How does a small protein hold on to a surface that mixes oily side chains, charges of both signs and the exposed backbone of a strand? Each polar group it buries gives up water and needs a new partner, while each nonpolar group needs a neighbor of suitable shape. We followed a 63-residue minibinder as it faced this problem on an acyl-CoA thioesterase from Planococcus. Nothing here was measured: all structures and outcomes were computed predictions.

The target sequence: MFISQPFDEFLEVRYERITDTSVKVTLPIKPIFTASSGFIRGGIISTLADAALRNAISPDEHGRPKVAAVDVNVTFLKKSKSTTLIARAFAVKEGANLTHADCIIHDEHDQVIAKAKAILFNH

The starting binder: MLSRAQWDAIFDEFDGMLGLAPWSSSADEDDDKPYTVRYVEDPEGDGAFDRLMELIEEARRQQ

The two are predicted to dock like this:
């Protein structure tokens, strides 16, 4: 069970639940996702990170999200012209009110191109 | 059917809303420094991602 927003559907991201606290999200790169340089746009990479972090914690038995992102930090490490990006997001610490989650984004050649971290508010 | 120029304009605005215009527009691969952005999500769900979808729909209606 996954939490999708309309833009995630436009991108055609693919979700895979790894555990109740970790997710894999795959994004095939369309030409419109790149800048004139041919490099994948930061906004697209940030969207992928957001989709992964939003789904790091499995929803409840009714499909409702258990968390909401409050504070997101994205660090861009390397420019990429790859045809696919993969995000892996996972909970690092589940506190009473806050969950801390990390996300690593790599290309199809296993080169890490970005990372993110989020503070998620527990419902 | 949006043109590439129309897509570029929409995504340039989106990058701008996220503070990513400098990084996205650069062709320079020499990155001794990571580029970092931080943003706070609004629980009401009315941020840059919703605005991007509105821009796309507006552009399609004007075709």
């Amino acid at each position: 069970m996954f939490i999708s927003q309309p833009f995630d559907e436009f991108l055609e991201v693919r979700y895979e639940r790894i555990t109740d606290t970790s997710v894999k999200v795959t994004l095939p790169i369309k030409p419109i996702f790149t800048a004139s340089s041919g490099f994948i746009r930061g906004g697209i990479i940030s969207t992928l990170a957001d989709a992964a972090l939003r789904n790091a914690i499995s929803p409840d038995e009714h499909g409702r999200p258990k968390v909401a992102a409050v504070d997101v930090n994205v660090t861009f490490l390397k420019k990429s012209k790859s045809t696919t990006l993969i995000a892996r997001a996972f909970a690092v610490k589940e506190g009473a009110n806050l969950t801390h989650a990390d996300c690593i984004i790599h290309d199809e050649h296993d080169q890490v191109i970005a990372k993110a971290k989020a503070i998620l508010f527990n419902h | 059917m949006l043109s590439r120029a129309q897509w570029d304009a929409i995504f340039d605005e989106f990058d701008g809303m996220l503070g990513l215009a400098p990084w996205s527009s650069s062709a320079d691969e020499d990155d001794d420094k990571p580029y970092t952005v931080r943003y706070v999500e609004d629980p009401e769900g009315d941020g840059a991602f919703d605005r991007l979808m509105e821009l796309i729909e507006e552009a399609r209606r004007q075709q």

The binder's first helix lay near the target's F7, F10, I32 and R41, and its second near G42 and F76. Its strand ran alongside the target's V72 to F76, and its third helix faced the target's P6, F7 and T47. Every substitution was made in the binder and compared with the baseline, the best design up to that point.

## Trial 1: Positions 23 and 52

We began with W23Y and L52V, which brought a large predicted gain. In the second helix, tyrosine kept tryptophan's packing against the target's G42, I45, F76 and K79, and added a hydrogen bond to the backbone of K78. In the third helix, valine met the target's F7, as leucine had. A smaller aromatic ring with a polar tip may have suited this partly polar spot, though neither substitution was tested alone. Both entered the baseline.

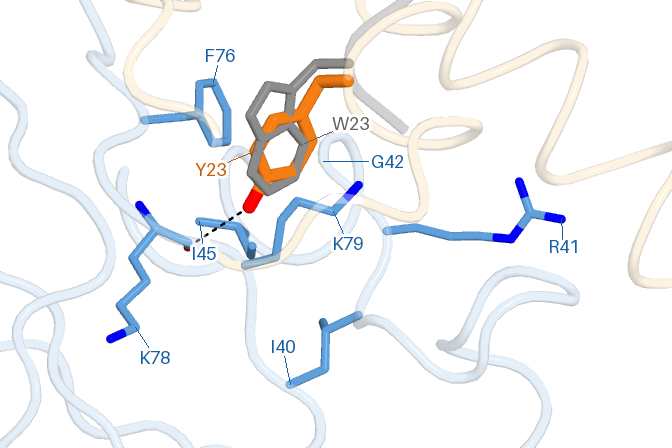
W23Y is shown with the old side chain in gray, the new one in orange and target residues, including G42, F76, K78 and K79, in blue. Only one of the repeated predictions is pictured each time, with dashes for its possible hydrogen bonds; the text follows the consensus of the predictions, so the two can differ.

## Trial 2: Positions 14, 40 and 49

With F14I, V40A and F49L, predicted binding was much weaker, and the baseline stood. The first helix's F14 had rested on the target's F7 and G43, whereas isoleucine found no lasting partner. Leucine at 49 still reached the target's D50 but lost T47, and loop position 40 only grazed the target either way. Glycine leaves backbone exposed for a flat ring to cover, so losing F14 was a plausible cost.

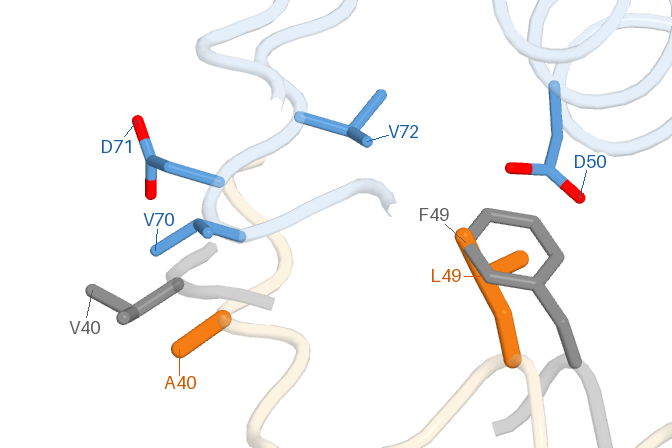
F49L and V40A appear near the target's D50, V70 and D71, with the old binder laid onto the new pose.

## Trial 3: Positions 7 and 35

W7L and Y35N together were predicted to weaken binding and were dropped. In the first helix, leucine kept the target's I32 but lost F10. On the strand, asparagine preserved the backbone hydrogen bond to the target's F76 but gave up packing against it. Each substitution removed a contact between aromatic residues, and either could have mattered.

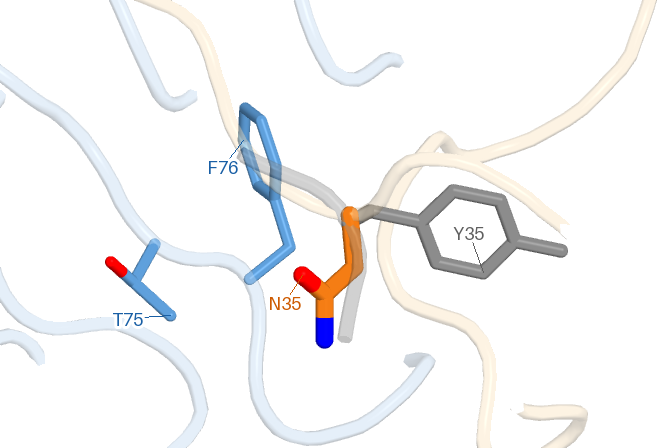
Y35N is shown beside the target's T75 and F76.

## Trial 4: Positions 4, 39 and 49

The combination of R4A, Y39F and F49L was predicted to be tolerated, leaving the baseline unchanged. Alanine lost the first helix's hydrogen bond to the target's T34 backbone. On the strand, phenylalanine gave up hydrogen bonds to the target's D50 and V72, but packed against both and against S46. Leucine at 49 shifted to the target's F7. Unless opposing effects canceled, R4 and the Y39 hydroxyl were dispensable, and F49L alone seemed unlikely to explain trial 2.

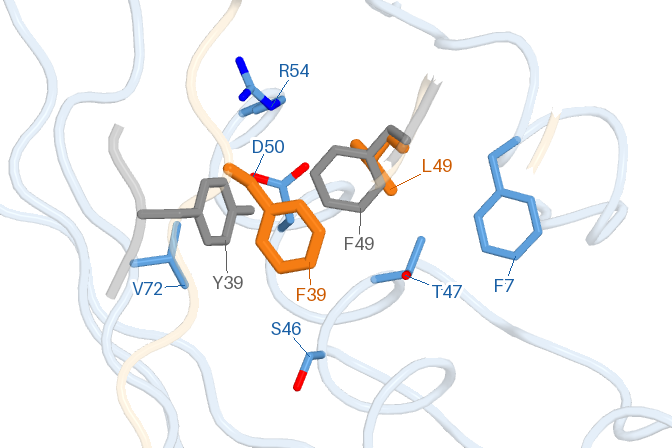
Y39F and F49L appear among the target's F7, S46, D50 and V72, with the old binder laid onto the new pose.

## Trial 5: Positions 11, 52 and 53

Next came F11Y, V52Y and M53E, predicted to be severely damaging and not kept. The binder could no longer be placed reliably, leaving no new contacts to interpret. All three original side chains had touched the target's F7, with F11 and M53 also reaching F10. Adding a hydroxyl, extra bulk and a charge around this oily patch probably disrupted its packing.

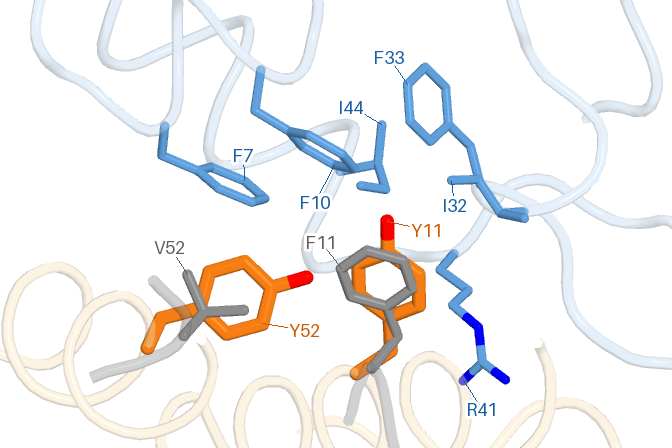
F11Y and V52Y are shown near the target's F7, F10, I32 and R41.

## Trial 6: Positions 7 and 12

Predicted affinity was far lower with W7F and D12Y, so both were set aside. Again the position of the binder was uncertain. In the baseline's first helix, W7 had packed against the target's F10 and I32, while D12 had formed a salt bridge with R41. Phenylalanine preserved aromatic character, but tyrosine could not replace a negative charge, making D12Y the likelier cause.

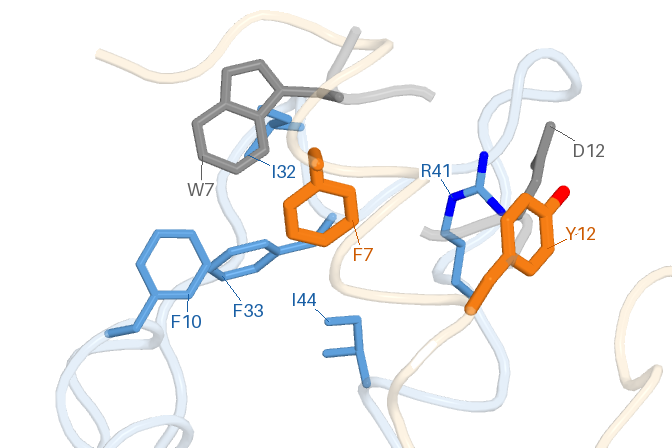
W7F and D12Y are shown with the target's F10, I32 and R41.

## Trial 7: Positions 4 and 37

R4W with V37T gave a predicted loss, and the baseline stayed. Tryptophan traded the hydrogen bond to the target's T34 for packing on P31 and I32. On the strand, threonine kept the backbone bond to the target's V74 and the contact with F76, but no longer packed against V74. Threonine resembles valine in shape, yet its hydroxyl may have been a poor match for these nonpolar neighbors.

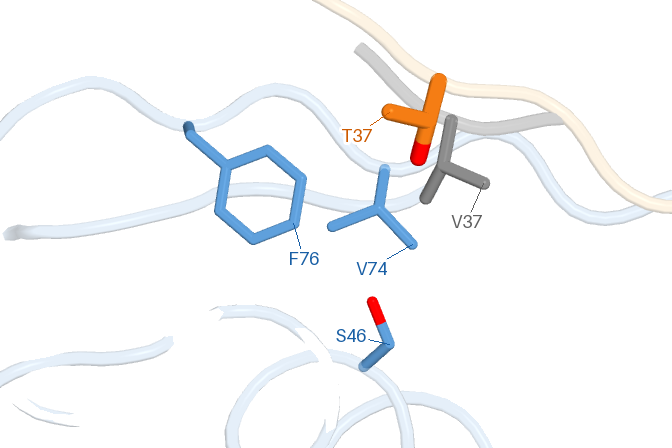
V37T is shown near the target's S46, V74 and F76.

## Trial 8: Positions 8, 23 and 56

D8Q, Y23M and I56V were predicted to be damaging and went no further. Glutamine replaced a salt bridge to the target's R41 with hydrogen bonds to R41 and the T34 backbone. Methionine lost all of tyrosine's partners and touched the target's A35 instead. In the third helix, valine fell short of the target's F7 and F10. The binder's S24 and S26 also lost hydrogen bonds, suggesting that the ring at 23 had steadied that stretch.

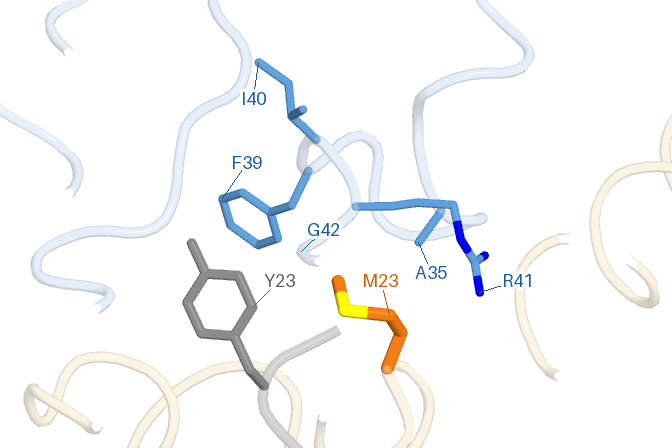
Y23M appears near the target's A35, F39 and G42, with the old binder laid onto the new pose.

## Trial 9: Positions 11 and 49

A large predicted loss followed F11Q and F49H, and neither was kept. Glutamine retained contact with the target's R41 but abandoned F7, F10 and I32. Histidine kept the target's T47 and D50, reached Q5 and formed a hydrogen bond to T47. Those additions apparently could not make up for stripping a nonpolar ring from the target's oily patch.

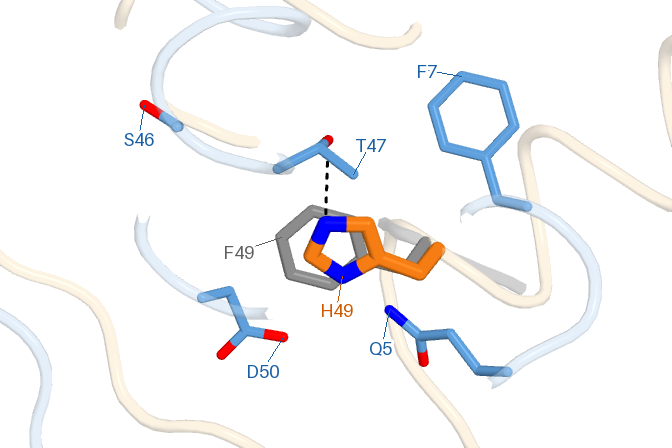
F49H is shown with the target's Q5, T47 and D50.

## Trial 10: Positions 15 and 39

For D15H and Y39Q, predicted binding was weaker, so the baseline held. Histidine kept the first helix's hydrogen bond to the target's G43 backbone but lost the salt bridge to R41, as did the binder's nearby D12. Glutamine formed a hydrogen bond to the target's S46 but stopped packing on D50 and V72. Lost charge pairing and lost aromatic surface were both reasonable explanations.

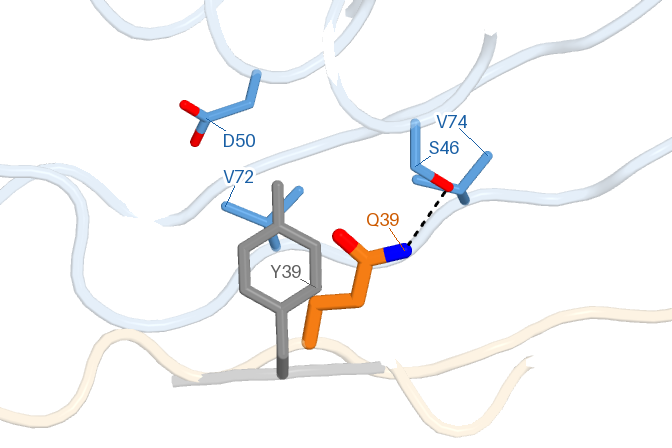
Y39Q is shown among the target's S46, D50, V72 and V74.

## Trial 11: Positions 20, 24 and 56

L20F, S24N and I56L were predicted to weaken binding greatly and were discarded. In the second helix, phenylalanine added the target's G43 and S46 to its neighbors, while asparagine kept the bond to the G42 backbone and touched R41. Leucine at 56 retained the target's F7 and F10. A few contacts faded elsewhere, but these changes did not readily explain so large a loss.

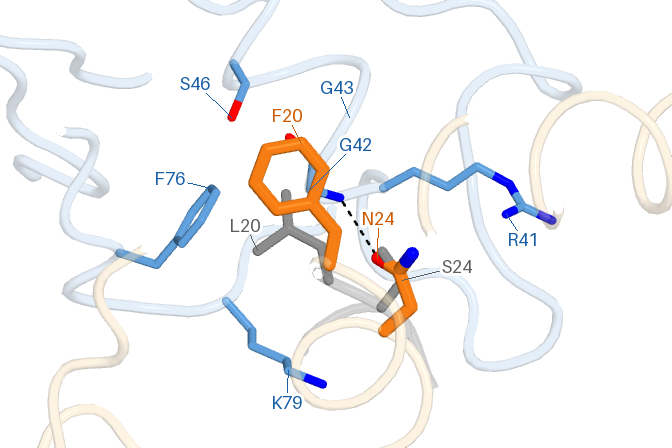
L20F and S24N are shown near the target's R41, G42, G43 and F76.

## Trial 12: Positions 7, 39 and 41

With W7F, Y39F and E41N, predicted affinity was higher. The binder's new F7 kept the target's F10 and I32, and its F39 packed against S46, D50, V72 and V74. In the loop, E41 had placed a negative charge near the target's D50, whereas neutral asparagine formed hydrogen bonds to D50 and Q5. Replacing repulsion with hydrogen bonding was an attractive explanation, though it was not isolated. The binder's Y23 lost its bond to the target's K78, which thus appeared optional. All three substitutions joined the baseline.

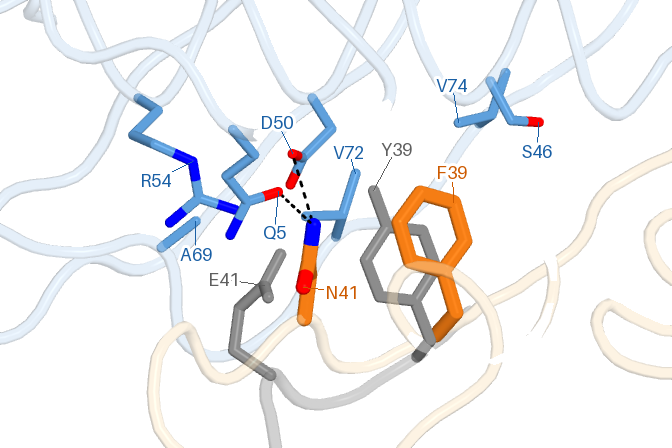
Y39F and E41N are shown with the target's Q5, S46, D50, V72 and V74.

## Trial 13: Positions 12 and 24

D12E with S24I produced a steep predicted loss and was not retained. No trustworthy arrangement of the complex emerged. Glutamate preserved the charge that had paired with the target's R41, but lengthened the side chain. Isoleucine lacked the hydroxyl of serine, which had bonded to the target's G42 backbone. Both larger residues tried at 24 accompanied large losses, hinting at limited room.

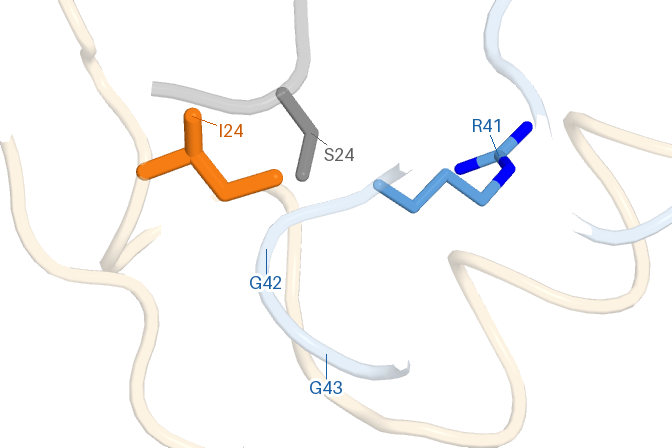
S24I appears near the target's R41, G42 and G43, with the variant laid onto the earlier design's pose.

## Trial 14: Positions 15, 18 and 41

Predicted binding was far weaker after D15A, L18F and N41S, and the baseline remained. This binder also lacked a dependable position on the target. Alanine removed the carboxylate that had engaged the target's R41 and G43, while serine may have been too short to bridge Q5 and D50. The first helix's L18 had only brushed the target's G43 and S46, where a ring might have caused crowding.

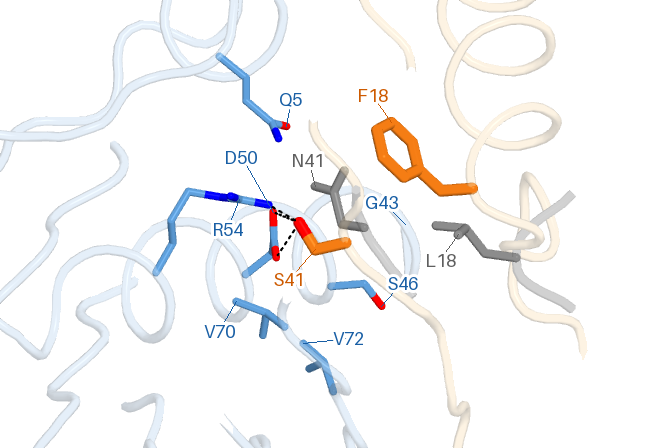
N41S and L18F are shown near the target's Q5, G43, S46 and D50.

## Trial 15: Positions 28 and 40

Two loop substitutions, D28P and V40D, were predicted to be highly damaging and were left behind. Valine had packed against the target's D71, so aspartate brought like charges together, a likely penalty. Position 28 only skimmed the target's K79 before and after. Still, proline restricts the backbone, and the binder's nearby Y23, S24 and E29 lost contacts, so it may have contributed.

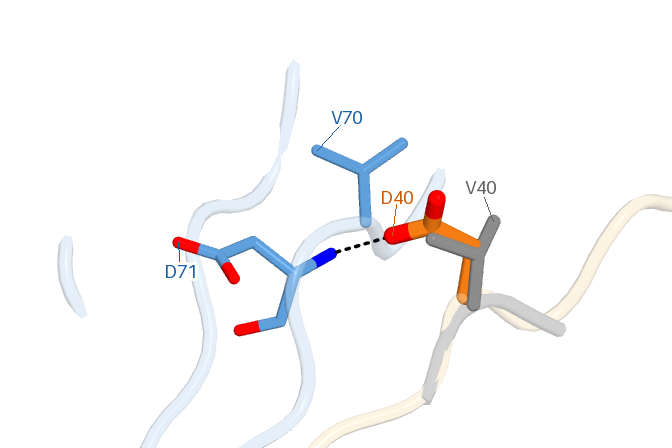
V40D is shown beside the target's V70 and D71.

## Trial 16: Positions 7, 20 and 56

F7A, L20I and I56Q led to much lower predicted affinity and were not adopted. Alanine kept the target's I32 but lost F10, and glutamine kept the target's F10 but lost its F7. Isoleucine at 20 met the target's G42 and F76, as leucine had. Thinner nonpolar coverage of the target's two phenylalanines offered the simplest explanation.

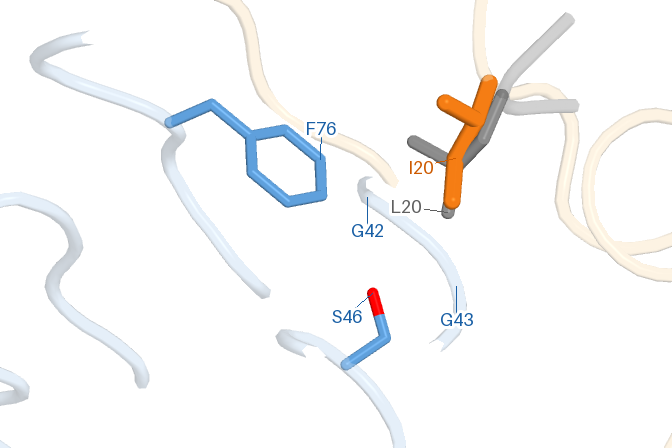
L20I is shown with the target's G42, G43, S46 and F76.

## What the predictions favored

The best design came from trial 12 and carried W7F, Y23Y's predecessor replaced as W23Y, Y39F, E41N and L52V. Its predicted binding was much stronger than at the start, with a confidently modelled interface.

The final binder: MLSRAQFDAIFDEFDGMLGLAPYSSSADEDDDKPYTVRFVNDPEGDGAFDRVMELIEEARRQQ

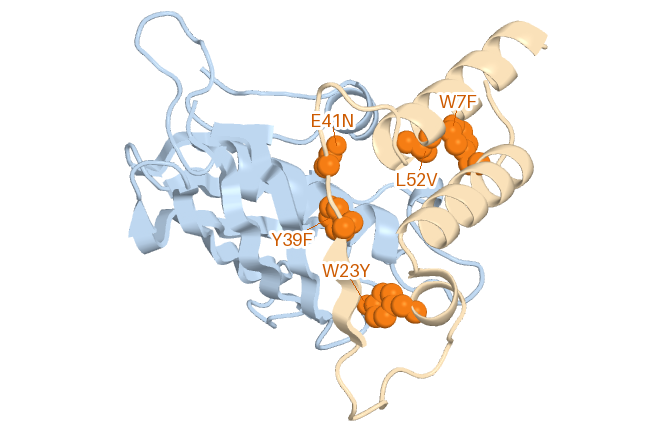
The final complex shows the target in pale blue, the binder in pale orange and side chains that differ from the start as orange spheres.

Because substitutions came in groups, the lessons for single positions remained inferences. Over the target's F7, F10 and I32, the predictions favored aromatic rings at binder positions 7, 11 and 14, supported by aliphatic side chains at 52, 53 and 56. Around the target's R41, they favored aspartates at 8, 12 and 15. Near its G42 and F76, they favored leucine at 20, tyrosine at 23 and a small serine at 24.

Along the target's strand, the favored binder paired backbone to backbone, with rings at 35 and 39 and valine at 37. Beside the target's acidic D71 and D50, valine at 40 and asparagine at 41 fared best. The things to avoid, by these predictions, were polar groups on the oily patch, loss of the acids around the target's R41, extra bulk near its G42, and negative charges facing its aspartates.